A minibinder against a bacterial O-acetyl-ADP-ribose deacetylase

An exposed beta strand poses a mixed chemical problem: its backbone offers hydrogen bonds, its greasy side chains offer packing, and the charged groups nearby must keep their water or find partners. Our target, a bacterial O-acetyl-ADP-ribose deacetylase, presents such a strand at its N-terminus. Structures and binding outcomes here are all predicted, and none is measured.

The target sequence: MNQILVTQGDITRLDVECIVNAANRSLLGGGGVDGAIHRAAGPGLLAECRTLHGCETGEAKITKGYDLKAGYVIHTVGPIYSGTAQDERLLASCYRNSLELARSHDIHSIAFPAISTGVYGYPLEEAVPIAVETVRAWLAGHQDYPMTVVLCCFNRRAYDLYRRAVNEP

The starting binder: QRRRRRRRIEEEQRKLVERIARQKQEDVQRALQRLAASNDPDDDPYFSGYQSPEDLTPEVTVVNVDQ

Modelled complex:
Amino acid sequence: MNQILVTQGDITRLDVECIVNAANRSLLGGGGVDGAIHRAAGPGLLAECRTLHGCETGEAKITKGYDLKAGYVIHTVGPIYSGTAQDERLLASCYRNSLELARSHDIHSIAFPAISTGVYGYPLEEAVPIAVETVRAWLAGHQDYPMTVVLCCFNRRAYDLYRRAVNEP
Amino acid sequence: QRRRRRRRIEEEQRKLVERIARQKQEDVQRALQRLAASNDPDDDPYFSGYQSPEDLTPEVTVVNVDQ
């Protein structure tokens, strides 16, 4: 049974196989969830990230999880918000590409932060439907592959928006 | 034995939901302790998202995608 979970919490503490990092194009760390993941994973994560030579917007790359409970980290780069249809496509691409990487690495549980909603400026009310619709569509297209998706929210407002969105038909 | 592996994965997914719910309860207790003690925010990046007890959600929402 494929499931979507919504929880407010610290993504670095989740006991899932893979967590997703909202990264910048350099993959060399930053603030917000990116900084928290690097701190929790320890210095090996940055060392592996250096070998990846960056990541383009909408794309995703995978590393080991190092000192995290998760065995893998998928680093994805969301769009800097400009209010365009391209931003929507790039944000959806982050979710789709991360799920495909997880599947190709035999990963059956993955947790996402709210990509692009921090300093990148994507309004939460717009980002949440894109995330939920993309995840639902991917799960619907891969019913033969067991996958649990956790949408890990930073605050109560994000949790309430995700909770409403996942419960809508 | 691909069927056996798939059944094991599905069983692990069911147990995962239980573990996430339990960890959520533990994390809520940690956050409440930090708010009461006004402790070092550098010890828990989760703390930066909570200003008061009403900022905490007590539950995990679970939706089955069965289409």

The 67-residue binder lays a long helix across the target, runs a loop over the neighboring surface, and pairs a short strand with the target's. This design is our first lead.

The first mutant puts tyrosine in place of Ile9 and aspartate in place of Gln13, both in the helix. Ile9 rests on target His108 and Pro146, while Gln13 touches that proline and hydrogen-bonds to target Thr148 and the His108 backbone. The mutant is predicted to bind far less strongly than the current lead. No reliable pose emerges, so added bulk and added charge are both only suspects.

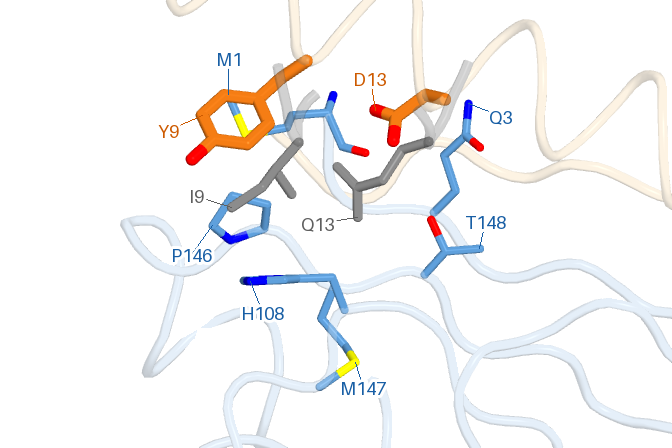
Aspartate for Gln13 and tyrosine for Ile9 near target His108, Pro146 and Thr148, with old side chains gray, new ones orange and target residues blue. The close-ups each come from a single predicted structure, whose polar contacts are dashed; the text counts only contacts that most of the models share.

Next, tyrosine replaces Gln13, and aspartate replaces Gln23, a helix residue bonded to the backbone of target Arg13. Together, these swaps appear to disfavor binding heavily in the model. The pose is again uncertain. A ring may fit poorly where the amide sat, but the aspartate could also be responsible.

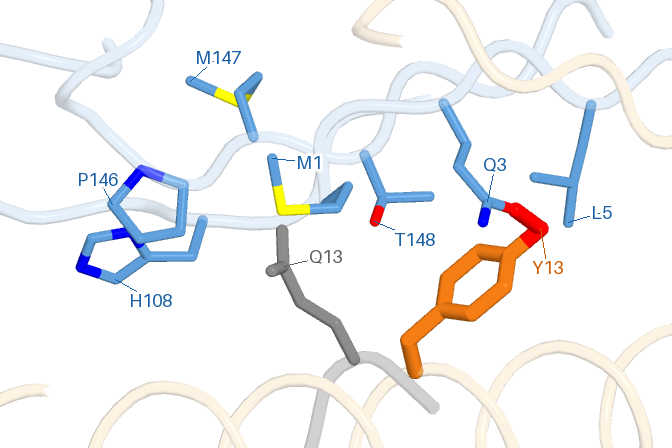
Tyrosine for Gln13 near target His108, Pro146 and Thr148.

In the binder's strand, asparagine takes the place of Val62, which lies against target Leu5. Predicted binding is impaired. With no dependable pose, I can only infer that a polar amide is a poor partner for leucine, and a weaker strand former than valine.

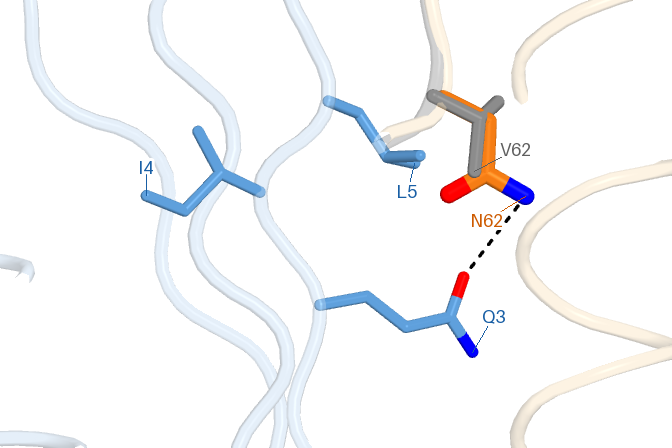
Asparagine for Val62 beside target Gln3, Ile4 and Leu5.

Back in the helix, we have glutamine in place of Lys24 and glutamate in place of Asp27. The lysine bonds to the backbone of target Gln8, and the aspartate forms a salt bridge with target Arg13. This mutant is predicted to bind more strongly and becomes the current lead. Both interactions persist, so the contacts don't explain the gain. Glutamate's longer reach and greater liking for helices might contribute.

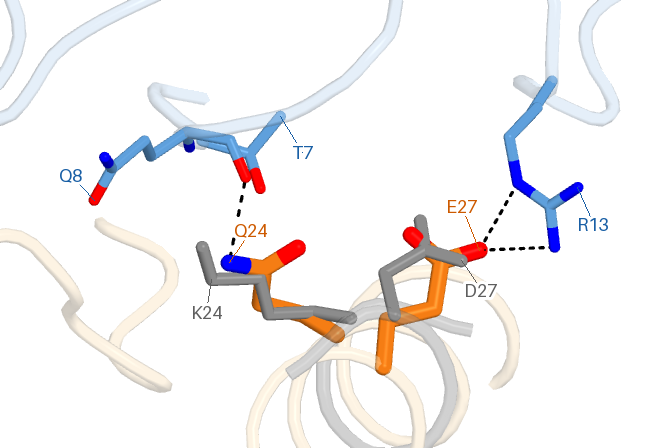
Glutamine for Lys24 and glutamate for Asp27 near target Thr7, Gln8 and Arg13.

Now histidine replaces Arg6, which lies against target Asp144 and bonds to its backbone, and aspartate replaces Glu59, a loop residue resting on target Tyr159. In the model, the pair strongly disfavors binding. His6 finds no stable partner, Asp59 only grazes target Val6 and Tyr159, and Gln13 trades its backbone bond from target His108 to Met1. Both replacements may simply be too short.

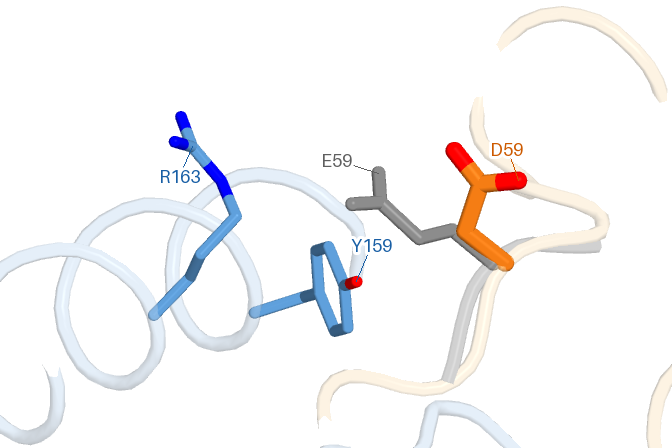
Aspartate for Glu59 near target Tyr159 and Arg163.

Another mutant has alanine in place of Arg5, the salt-bridge partner of target Asp106, and glycine in place of Arg6, next to target Asp144. Computed binding is impaired. Neither small residue holds the target, and Ile9 and Gln13 both lose target His108. The arginines probably tether this end of the helix, though glycine could also fray it.

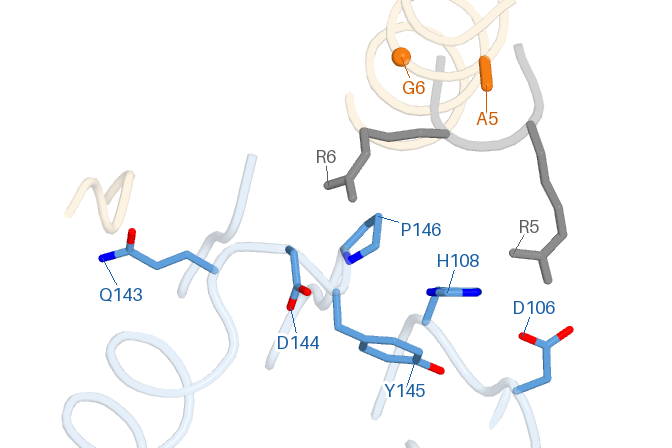
Alanine for Arg5 and glycine for Arg6 near target Asp106, Gln143 and Asp144.

Glycine in place of Arg6 is then paired with alanine in place of Glu59, changing the residues that touch target Asp144 and Tyr159. The mutant is expected to bind less strongly than the current lead. Ala59 keeps the tyrosine contact and adds backbone bonds to target Thr7 and Gln8, but Gly6 is unattached and the helix loses target Asp106 and His108. That recurring pattern casts suspicion on the glycine without isolating it.

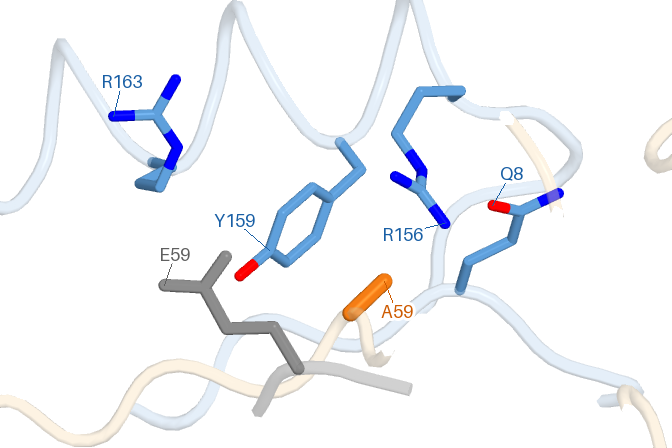
Alanine for Glu59 near target Gln8, Arg156 and Tyr159.

Valine goes in place of Gln13, whose amide bonds to target Thr148 and the His108 backbone. Taken on its own, this swap is predicted to disfavor binding severely. Val13 leans on target Gln3 instead, and the helix loses contacts at Arg5, Ile9 and Ile20. Valine's side chain cannot hydrogen-bond, so those polar links likely help position the whole helix.

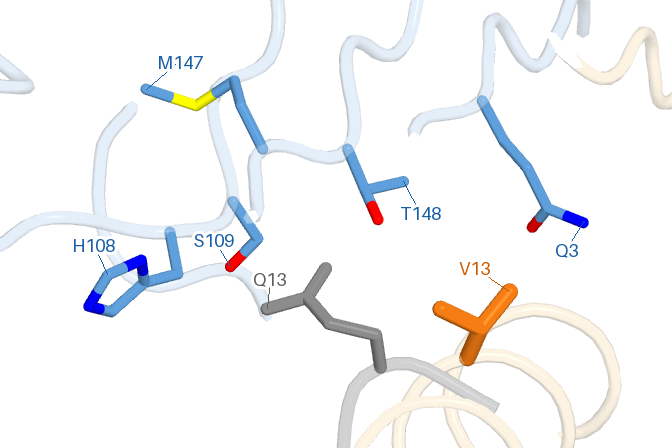
Valine for Gln13 near target Gln3, His108 and Thr148.

The next mutant carries arginine in place of Glu12, a helix residue with no regular partner, and valine in place of Thr57, in the loop against target Gln8, Arg156 and Tyr159. Predicted binding is improved, and both swaps join the current lead. Val57 keeps threonine's contacts, including a backbone bond to target Gln8, while Arg12 remains unpartnered. Nearby, Asp55 shifts from target Gln8 to Asn155 and Arg156. Valine may suit the tyrosine ring better, but I cannot divide the credit.

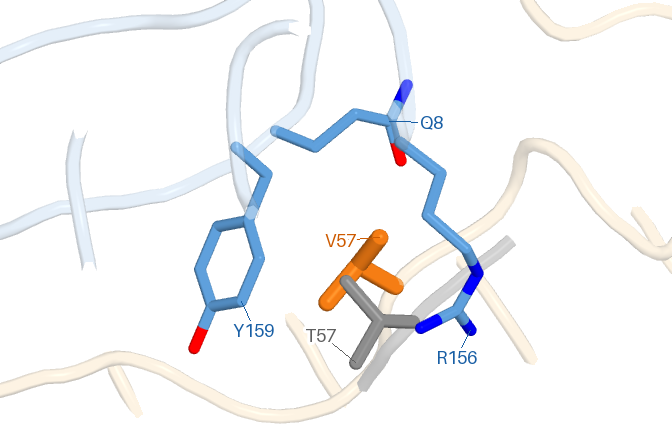
Valine for Thr57 among target Gln8, Arg156 and Tyr159.

Asparagine now takes the place of Gln13, which touches target Pro146 and bonds to target Thr148 and the His108 backbone. The mutant is predicted to bind more strongly and becomes the current lead. Asn13 keeps both bonds and settles against the threonine, and Arg12 gains a salt bridge to target Glu17. The same amide on a shorter arm plausibly seats the helix more snugly.

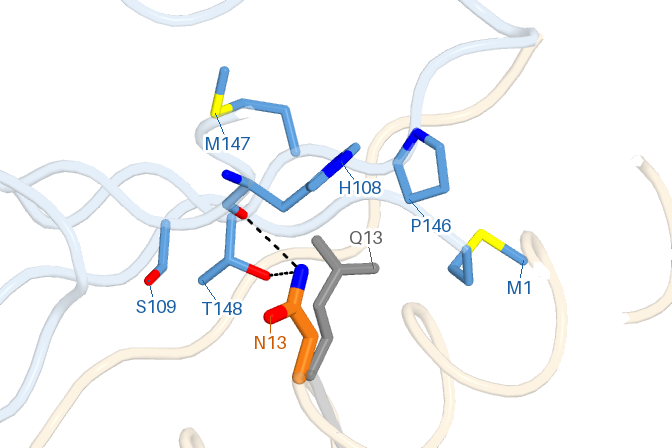
Asparagine for Gln13 near target His108, Pro146 and Thr148.

Then come leucine in place of Ile9, on target His108 and Pro146, and arginine in place of Gln24, bonded to the target Gln8 backbone. Jointly, they appear to disfavor binding in the model. Leu9 keeps its partners and Arg24 adds contacts with target Gln8, yet Glu27 loses its bridge to target Arg13. Perhaps the added positive charge competes for that glutamate, although the leucine cannot be cleared.

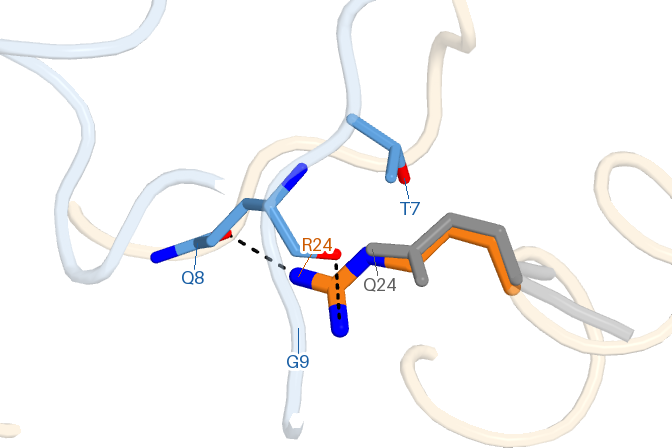
Arginine for Gln24 beside target Thr7, Gln8 and Gly9.

Methionine replaces Val17, a helix residue on target Leu5, and leucine replaces Tyr46, which in the current lead lies in the loop against target Gly32 and Val33. Modelled binding is impaired. Met17 still meets the target's leucine, but Leu46 has no lasting contact, and the loop releases target Phe154 and Asn155. Crowding by methionine or a shifted loop could be the cause.

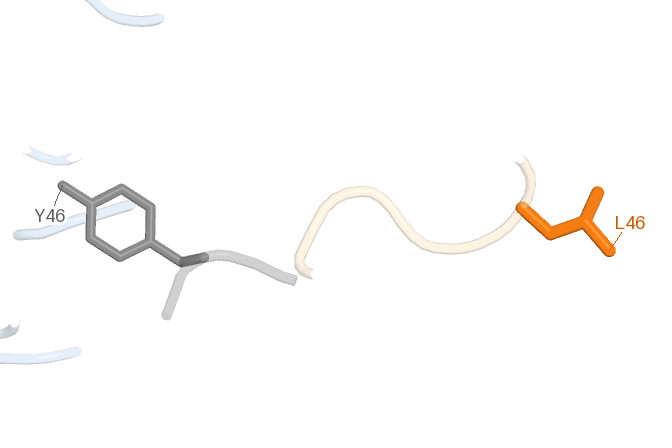
Leucine for Tyr46, with the old binder laid onto the new pose and no target residue near enough to draw.

Lysine in place of Arg5 and valine in place of Arg12 alter the residues that bridge to target Asp106 and Glu17. This mutant is predicted to bind far less strongly than the current lead. Both bridges vanish, and Arg6 loses target Gln143, Asp144 and Pro146. Lysine retains the charge, so arginine's reach and forked tip may matter, but the valine could equally have loosened the helix.

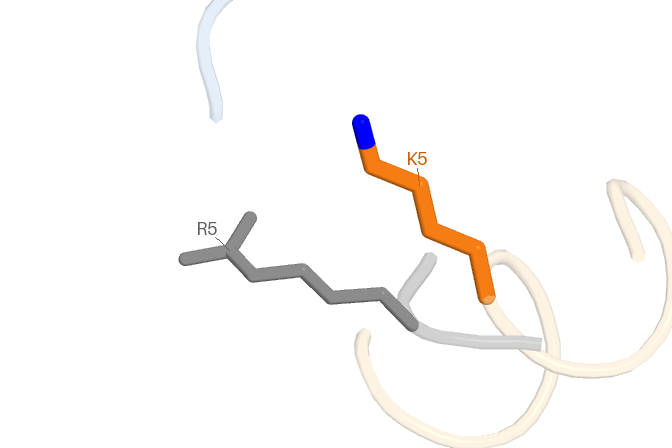
Lysine for Arg5, with the old binder laid onto the new pose and no target residue near enough to draw.

Here arginine replaces Asn13, bonded to target His108 and Thr148, and aspartate replaces Asn64, a strand residue touching target Met1 and bonded to Gln3. The combination is predicted to disfavor binding. Asp64 keeps only the bond. Binder Arg13 swings toward target Met1 and Gln3, while Arg5 loses its bridge, suggesting that arginine is too long for the asparagine's niche.

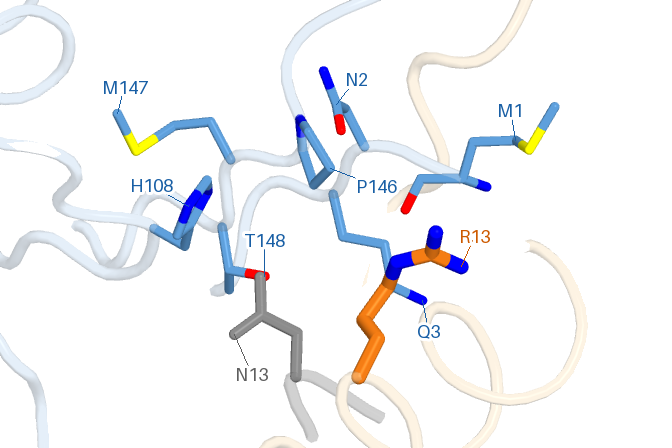
Arginine for Asn13 near target Met1, Gln3, His108 and Thr148.

Glycine in place of Tyr46 removes the ring lying on target Gly32 and Val33. Predicted binding is essentially unchanged, and the current lead stays. Gly46 makes no persistent contact, and Arg6 loses target Gln143 and Asp144 at no evident cost. The ring seems dispensable, which hints that Met17 was the trouble earlier, though leucine need not behave like glycine.

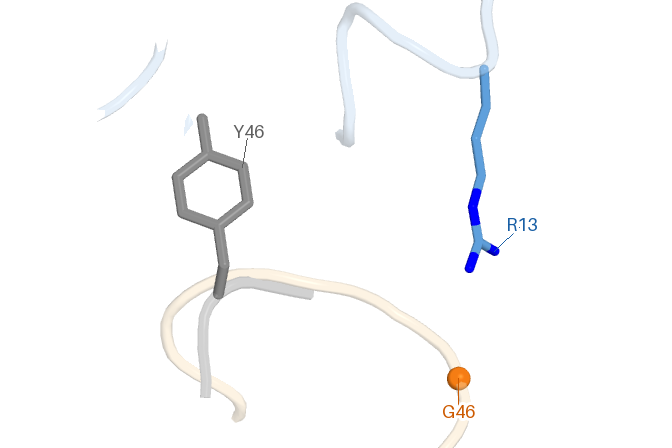
Glycine for Tyr46, with the old binder laid onto the new pose and target Arg13 drawn.

Glutamine goes in place of Ile9, on target His108 and Pro146, and histidine in place of Gln67, the free C-terminal residue. The mutant is expected to bind less strongly than the current lead. His67 stays free and Gln9 keeps both neighbors, but Arg12 loses its bridge and Asn13 no longer nestles against target Thr148. Isoleucine's branched hydrocarbon probably suits those rings better, though neither swap is isolated.

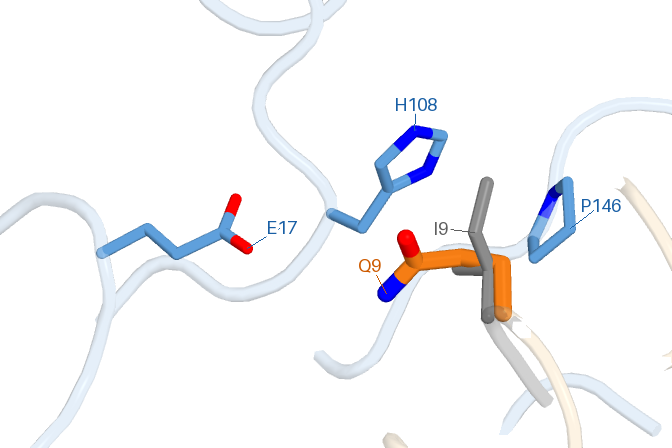
Glutamine for Ile9 near target Glu17, His108 and Pro146.

The best design overall therefore carries Arg12, Asn13, Gln24, Glu27 and Val57. It has a confidently modelled interface and is predicted to bind far better than the start.

Its sequence: QRRRRRRRIEERNRKLVERIARQQQEEVQRALQRLAASNDPDDDPYFSGYQSPEDLVPEVTVVNVDQ

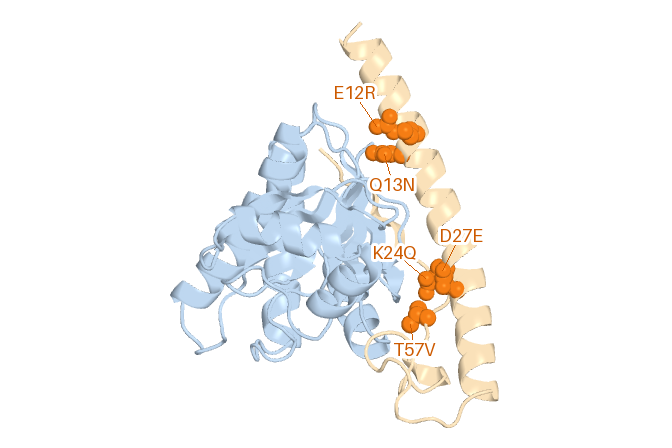
The final complex, with the target pale blue, the binder pale orange and side chains that differ from the start as orange spheres.

For this target, the predictions favor a binder strand with backbone bonds from positions 61, 63 and 65 to target Val6, Ile4 and Asn2, and nonpolar cover for target Leu5 from Val17, Ile20, Val60 and Val62. The clearest preference is a short, neutral amide at binder position 13, bonding to target Thr148 and the His108 backbone. On evidence from paired swaps, they also favor arginines at 5, 6 and 12 toward target Asp106, Asp144 and Glu17, isoleucine at 9, glutamine at 24, glutamate at 27 facing target Arg13, and valine at 57 against target Tyr159. Position 46 can do without its ring. They argue against valine at 13, asparagine at 62 and, less certainly, bulk or charge at 13 or trimming the helix's anchoring arginines.